# Shaping a nanobody against maltose O-acetyltransferase

The target is maltose O-acetyltransferase from Brachyspira.

Target sequence: MNIKEFLKDYSSGKSIDMFSEEFINIANKMQETEKLLWQYNNTFQSYKNNKDILNKIFEANIDESVIIMPNFHVDIGNIEFGKNIFINKNCTIMDIGGVIIEDNVQIAHNVSIITPNHDFNNRNILIPKRIVINKNVWIGTGAIILPGVTIGENSIVAAGAVVNKDVESNTIVGGNPAKVIKRL

Starting nanobody, numbered sequentially along the chain: EVQLVESGGGLVQAGDSLRLSCTASGRTSDTPLSAWFRQAPGKEREFVSVIMWMFGATDYADSVRGRFSISADSAKNTVYLQMNSLKPEDTAVYYCAVNQDLVHVNVKNPKDWDHWGQGTQVTVSS

The two are predicted to dock like this:
């Protein structure tokens, strides 16, 4: 089973039982991904020297202009990349719900991008929702992007923001929960 | 070659508690799934509880939910089943099971489990 194709049906909040056969296969993929991440994160200048490992993690031919600084975390590599993307150190992307990162996105240090949540009444039920980061977005240090959020093009997420709702194009948002600070 | 040894069974009265243990020997420190099943006389082996070590996630058969608790101690290679508020209907031989590989496992189907203990008898009198 292609895990990314399976998860397309779950990108908008359909439930996954963590003890289902399908999720047990996803858990196996998480273990495989963890081994590849360890290799990437423990090689000097991996962003130059170890790009083949990124292609294995993401199961795709990642554009040469994509730079991801160690150390980083993804769950299964369910991310679609555009071009000219820079992701700085210590970012965590919990990507079961899928993440789309368009062209010219810059992501600063210690950003968390979180697609999964759990059912309030049953923590064995996973509820993933896709996150979309549109063209020319800049995400500041320590920001948290919550499940199901779309960040409109050219927008800026200020450092430390907690984004729980879609961000309009051409805006700066900040705070917890994030609110519009300025229109560009 | 994993070997599983259950212990902690016995004869108790309704309302009592027991704790079952299942100790694994061999190279089982990275076993991703462990479970308890039980078999009453004349019945098929049925699911009781499962733990997924990676996430600490647990699940239970409806008949035992709220009364039984599965846990694990990785340092001892041991899985426990704490059985509270025992009923005569809980009388069965209890088996632990483990899988060392995560591939297409239906956790509630006994046929999908690779390694089994020899079983420990639990008898609950009225």
């Amino acid at each position: 089973m292609n895990i990314k194709e399976f998860l397309k049906d779950y990108s908008s909040g359909k439930s996954i039982d963590m003890f289902s056969e399908e999720f047990i296969n996803i858990a196996n993929k998480m273990q495989e991904t963890e081994k590849l991440l360890w290799q990437y994160n423990n090689t000097f200048q991996s962003y130059k020297n170890n790009k083949d490992i990124l292609n294995k993690i993401f199961e795709a031919n990642i554009d040469e202009s994509v730079i991801i600084m160690p150390n980083f975390h993804v769950d299964i590599g369910n991310i679609e990349f555009g071009k000219n993307i820079f992701i700085n150190k210590n970012c965590t992307i919990m990507d079961i719900g899928g993440v789309i990162i368009e062209d010219n996105v810059q992501i600063a240090h210690n950003v968390s991008i979180i697609t999964p949540n759990h059912d309030f009444n049953n923590r064995n039920i996973l509820i993933p929702k896709r996150i979309v980061i549109n063209k020319n977005v800049w995400i500041g240090t320590g920001a948290i992007i919550l499940p199901g959020v779309t960040i409109g093009e050219n927008s800026i997420v200020a450092a430390g923001a907690v984004v729980n709702k879609d961000v309009e194009s051409n805006t700066i948002v900040g705070g917890n929960p994030a609110k519009v600070i300025k229109r560009l | 070659e994993v070997q599983l040894v259950e212990s902690g069974g016995g004869l108790v009265q309704a309302g009592d508690s027991l704790r079952l243990s299942c100790t694994a020997s061999g190279r089982t420190s990275d076993t991703p799934l462990s479970a308890w099943f039980r078999q009453a006389p004349g019945k098929e082996r049925e699911f009781v509880s499962v733990i997924m070590w990676m996430f600490g996630a647990t699940d239970y058969a409806d008949s035992v939910r709220g009364r039984f608790s599965i846990s694990a101690d990785s340092a001892k290679n041991t899985v426990y089943l704490q059985m509270n508020s025992l009923k005569p209907e809980d009388t069965a031989v209890y088996y632990c099971a483990v899988n060392q590989d995560l591939v297409h496992v239906n956790v509630k189907n006994p046929k999908d489990w690779d390694h089994w203990g020899q079983g420990t008898q639990v008898t609950v009198s009225s």

Every structure and binding outcome here is a computer prediction rather than a measurement.

## The surface around target F19 and I24

Q: In the starting nanobody, our first baseline, L33 rests on target I24, A57 and D59 lie against target F19, and V103 grazes target N25. What happens with L33->I, A57->K, D59->S and V103->A?

A: The mutant ranks far lower. It cannot be placed reliably on the target, so its contacts are unknown. A charged lysine may be a poor neighbour for F19's nonpolar ring.

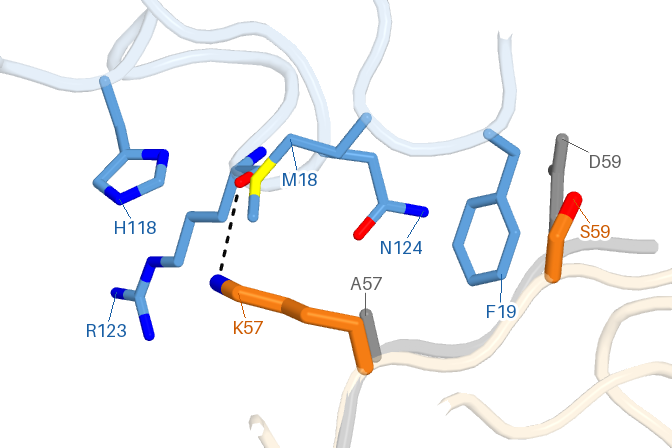
Binder A57->K and D59->S near target M18, F19 and N124, with old side chains gray, new ones orange and target residues blue. Only one of the repeated predictions is pictured each time, with dashes for its possible hydrogen bonds; the text follows the consensus of the predictions, so the two can differ.

Q: Binder M52 contacts target F19, L102 spans target I24 and N28, and V105 brushes target E21 and I24. How do M52->S, L102->V and V105->I fare?

A: Predicted affinity decreases sharply, and no dependable complex emerges. Shortening the side chains at 52 and 102 plausibly removes useful hydrophobic contact.

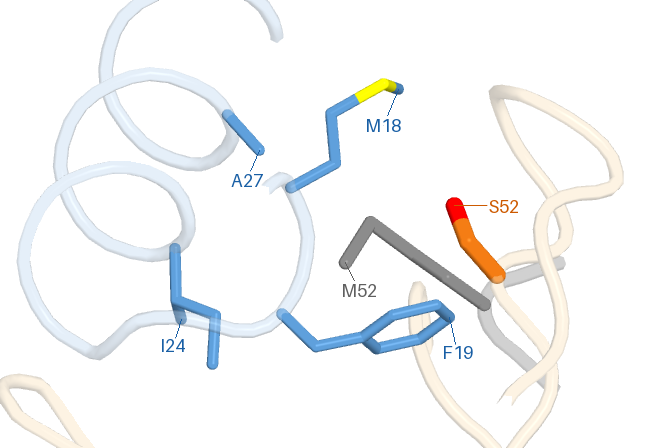
Binder M52->S with target M18, F19, I24 and A27.

Q: What about A57->G, D59->N and V105->S, which change two neighbours of target F19 and the valine skimming target E21 and I24?

A: Computed binding goes down a long way. The binding geometry is uncertain, though the loss of nonpolar surface at 57 and 105 could contribute.

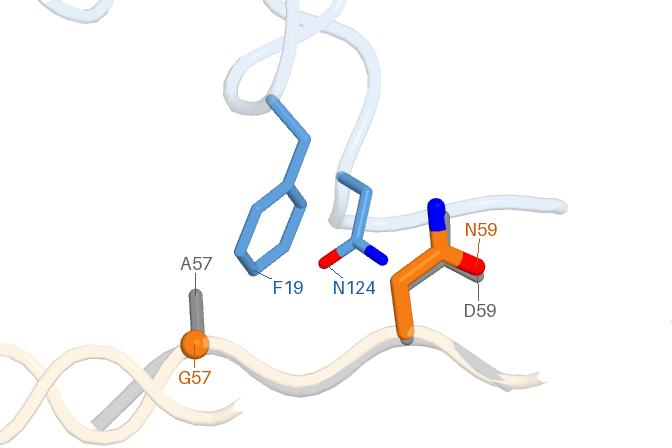
Binder A57->G and D59->N, laid onto the baseline's pose, beside target F19 and N124.

Q: In the binder's CDR3 loop, L102 meets target I24 and N28, V107 meets target F19, and D112 sits near the similarly charged target E21. What follows from L102->H, V107->Y and D112->H?

A: This mutant ranks lower, with no trustworthy placement. Any relief of charge repulsion may be outweighed by putting polar rings where aliphatic side chains sat.

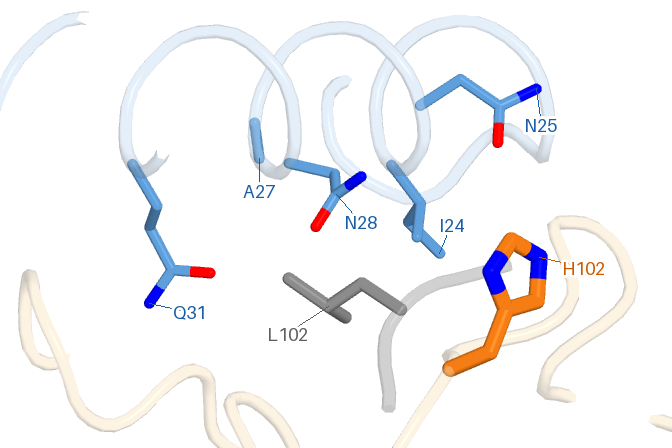
Binder L102->H, superimposed on the baseline's pose, with target I24, A27 and N28.

Q: Binder L33 lies against target I24 and V50 against target F19, while N106 just reaches target E21. What do L33->N, V50->Y and N106->L do?

A: They are predicted to impair binding severely. The new contacts are unresolved, but asparagine may be too polar for I24, and tyrosine too bulky beside F19.

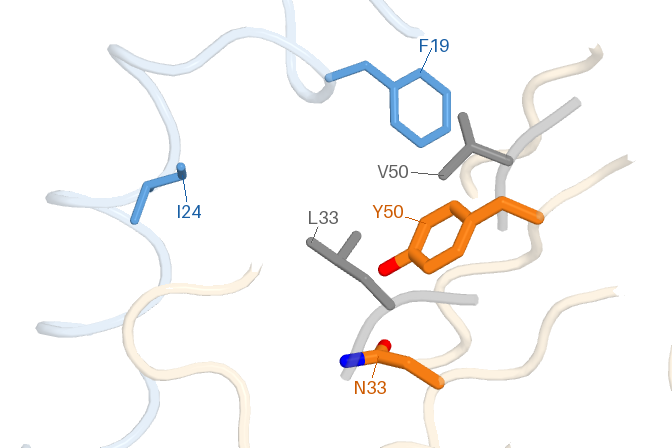
Binder V50->Y and L33->N near target F19 and I24.

Q: Binder F55 nestles among target M18, F23 and M30, and T58's backbone hydrogen-bonds to target N124. L33 contacts target I24, and V105 grazes target E21 and I24. How does a mutant with L33->W, F55->K, T58->V and V105->E compare?

A: It ranks far lower, so the starting design remains the baseline. Its position on the target is unclear. Trading an aromatic ring for a charge in a hydrophobic patch is one likely cost.

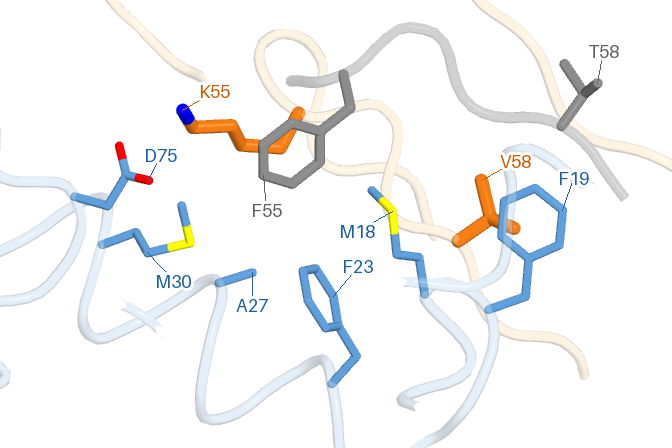
Binder F55->K and T58->V with target M18, F19, F23 and M30.

## The helical face from target E21 to E34

Q: Binder M54 leans on target Q31, H104 lightly touches target E21 and N25, and N106 grazes that same E21. What comes of M54->R, H104->N and N106->K?

A: Predicted affinity increases, and all three substitutions enter the baseline. R54 forms a salt bridge with target E34, N104 hydrogen-bonds to target N25, and both N104 and K106 settle against target E21. Binder T31 also gains a hydrogen bond to target Q31. Positive side chains probably suit this acidic face, although no single substitution can take the credit.

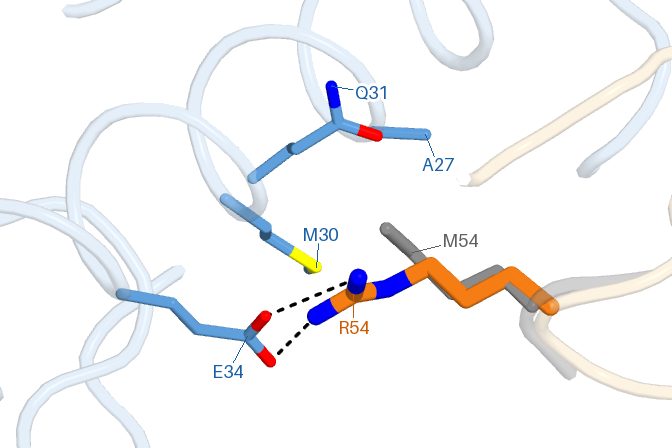
Binder M54->R with target M30, Q31 and E34.

Q: Binder F55 contacts target M18, F23 and M30, and V105 now rests on target I24. D101 skims target N28, and V103 skims target N25 and N28. What is the effect of F55->W, D101->E, V103->I and V105->L?

A: Computed binding goes down. W55 keeps target F23 and M30 but exchanges M18 for A27, while E101 makes no consistent contact. I103 grazes target N25, and L105 and V107 both meet target I24. The larger ring may fit its patch less well.

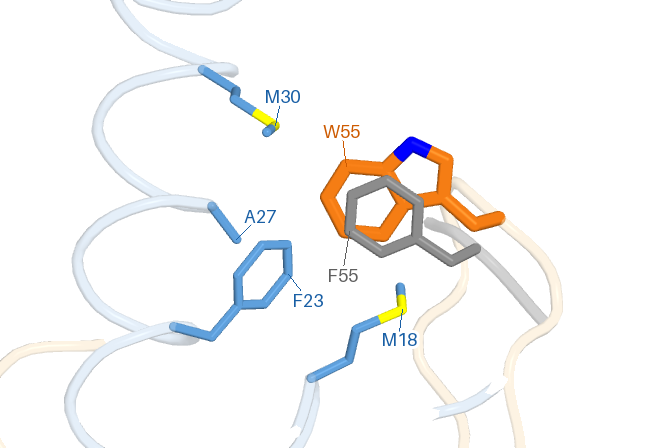
Binder F55->W among target M18, F23, A27 and M30.

Q: Binder R54 pairs with target E34, and T58's backbone bonds to target N124. I51 brushes target F19, as V103 does target N25 and N28. Where do I51->W, R54->K, T58->L and V103->N land?

A: The mutant ranks much lower. The salt bridge, backbone bond and light contacts at 103 survive, but W51 has no lasting target contact. Binder T31 loses its hydrogen bond to target Q31, and N104 loses one to target N25 along with its E21 contact. Perhaps the bulky tryptophan shifts the loops.

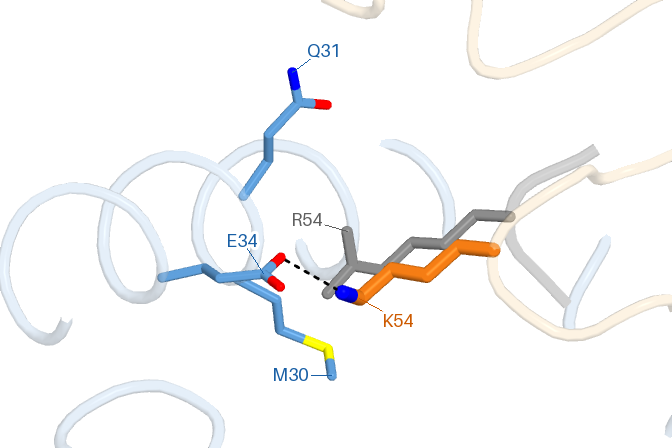
Binder R54->K near target M30, Q31 and E34.

## The binder's CDR2 loop and its neighbours

Q: Binder M52 and A57 both touch target F19, T58 bonds through its backbone to target N124, and V103 grazes target N25 and N28. What happens with M52->F, A57->I, T58->S and V103->I?

A: The set is predicted to improve binding and joins the baseline. F52 reaches target F19, F23, I24 and A27, while I57 covers target M18, F19 and N124. S58 and I103 preserve the earlier contacts, and L102 adds target A27. The larger hydrophobic side chains likely fill space left open around F19.

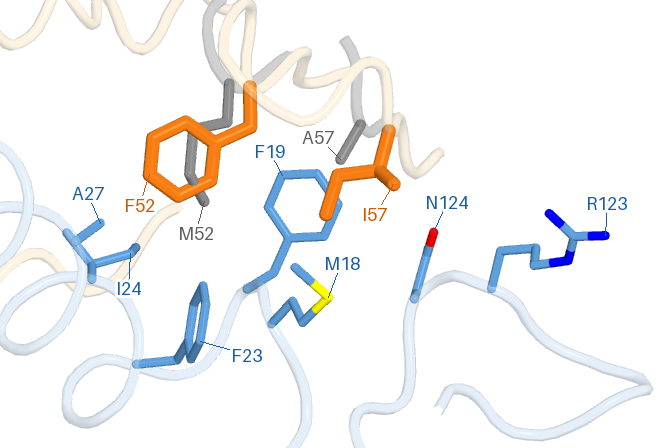
Binder M52->F and A57->I with target M18, F19, F23, I24, A27 and N124.

Q: Binder T31 hydrogen-bonds to target Q31, F52 spans target F19, F23, I24 and A27, and V105 meets target I24. How do T31->N, F52->M and V105->I perform?

A: Predicted affinity decreases. M52 retains only F19, N31 scarcely reaches Q31, and I105 stays on I24. Both the missing ring and the lost hydrogen bond could matter.

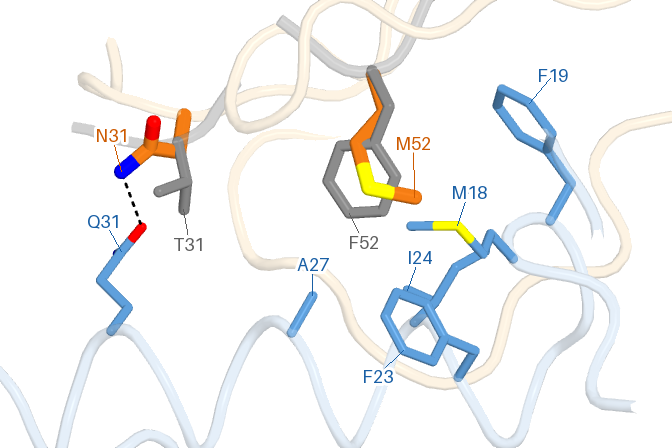
Binder F52->M and T31->N with target F19, F23, I24, A27 and Q31.

Q: What about T31->Q, V50->I and I57->K, where T31 bonds to target Q31, V50 touches target F19, and I57 covers target M18, F19 and N124?

A: Computed binding goes down steeply. Binder Q31 has no stable partner, though I50 still meets target F19. K57 keeps target M18 and F19, loses N124 and hydrogen-bonds to the backbone of target R123. Binder L102, V105 and K106 lose target A27, I24 and E21, respectively. The new bond apparently cannot offset a looser fit elsewhere.

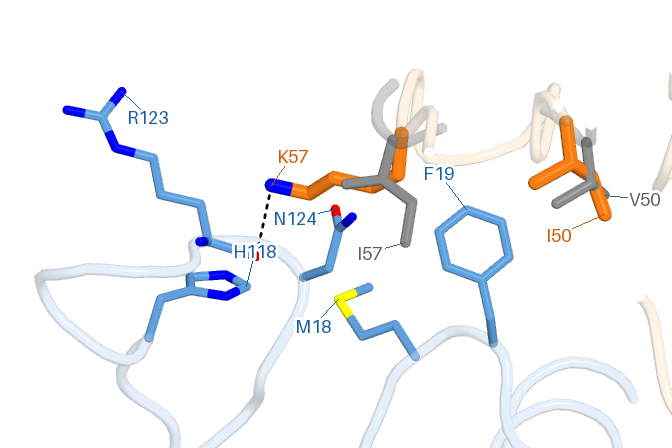
Binder I57->K and V50->I beside target M18, F19, R123 and N124.

Q: Binder F52 lies across target F19, F23, I24 and A27, and I57 across target M18, F19 and N124. R54 pairs with target E34 while leaning on M30. What do F52->M, R54->K and I57->M bring?

A: The mutant ranks lower. M57 keeps the same partners, but M52 touches only F19, and K54 holds the salt bridge without reaching M30. Reduced packing at 52 and 54 is a plausible cause.

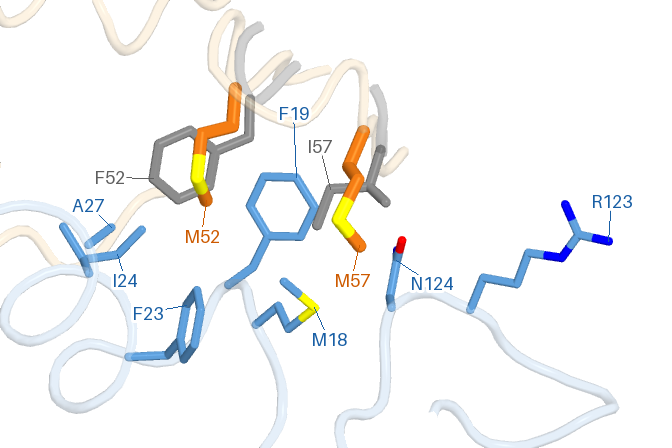
Binder I57->M and F52->M with target M18, F19, F23, I24 and N124.

Q: Binder S29 grazes target Q31, while P32 and N109 have no regular target contact. What results from S29->L, P32->G and N109->D?

A: Computed binding goes up, making this the new baseline. None of the new residues touches the target consistently, and binder T31 loses its hydrogen bond to target Q31. The contacts do not explain the gain, though a change in loop shape is possible.

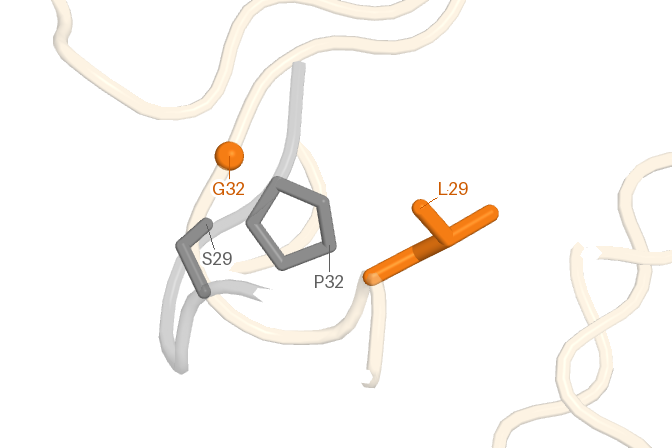
Binder S29->L and P32->G, with the old binder laid onto the new pose and no target residue near enough to draw.

Q: Binder T31 now only brushes target Q31. F52 still meets target F19, F23, I24 and A27, and I57 meets target M18, F19 and N124. How do T31->D, F52->M and I57->A fare?

A: They are predicted to impair binding, and the baseline stands. M52 and A57 contact only F19, while D31 still brushes Q31. Binder N104 gains target E21, but L33 loses target F19 and F55 loses target A27. Thinner hydrophobic coverage again seems the likely cost.

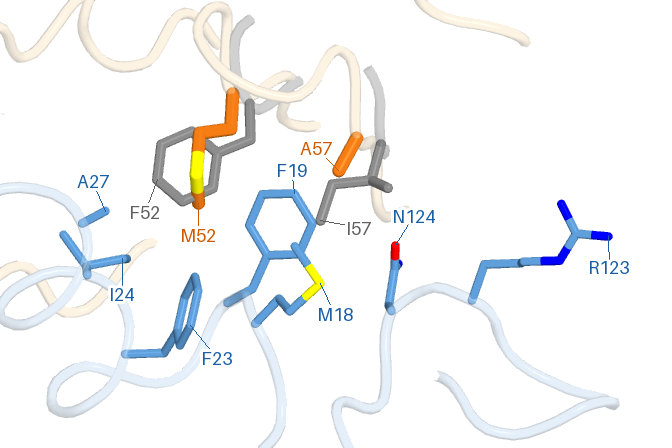
Binder F52->M and I57->A with target M18, F19, F23, I24, A27 and N124.

## The whole interface

The best design carries S29->L, P32->G, M52->F, M54->R, A57->I, T58->S, V103->I, H104->N, N106->K and N109->D. It ranks far higher than the start, and its interface is predicted with confidence.

Final sequence: EVQLVESGGGLVQAGDSLRLSCTASGRTLDTGLSAWFRQAPGKEREFVSVIFWRFGISDYADSVRGRFSISADSAKNTVYLQMNSLKPEDTAVYYCAVNQDLINVKVKDPKDWDHWGQGTQVTVSS

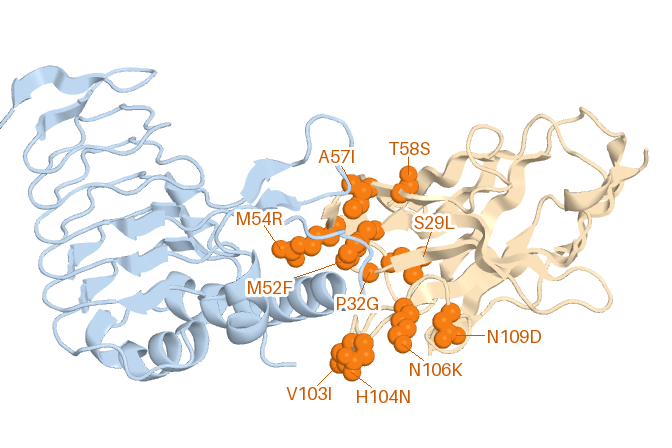
The final complex, with the target pale blue, the binder pale orange and side chains that differ from the start as orange spheres.

The predictions favor a binder that covers target M18, F19, F23, I24, A27 and M30 with well-fitted hydrophobic side chains. Binder F52, F55 and I57 form the centre, supported by aliphatic L33, V50, L102, V105 and V107. Every mutant that returns position 52 to methionine ranks lower, although each carries other substitutions too.

Around that centre, the predictions favor complementary polar groups: binder R54 paired with target E34, K106 beside target E21, and N104 hydrogen-bonded to target N25. Binder S58 and D101 add backbone hydrogen bonds to target N124 and N28, and the bond at 58 persists with threonine, leucine or serine.

Because the substitutions come in groups, the warnings are inferences. The predictions argue against lysine at binder 55 or 57, polar replacements at 33, 52 or 102, and extra bulk at 50, 51 or 55. Above all, they favor keeping the close hydrophobic fit around target F19 and I24.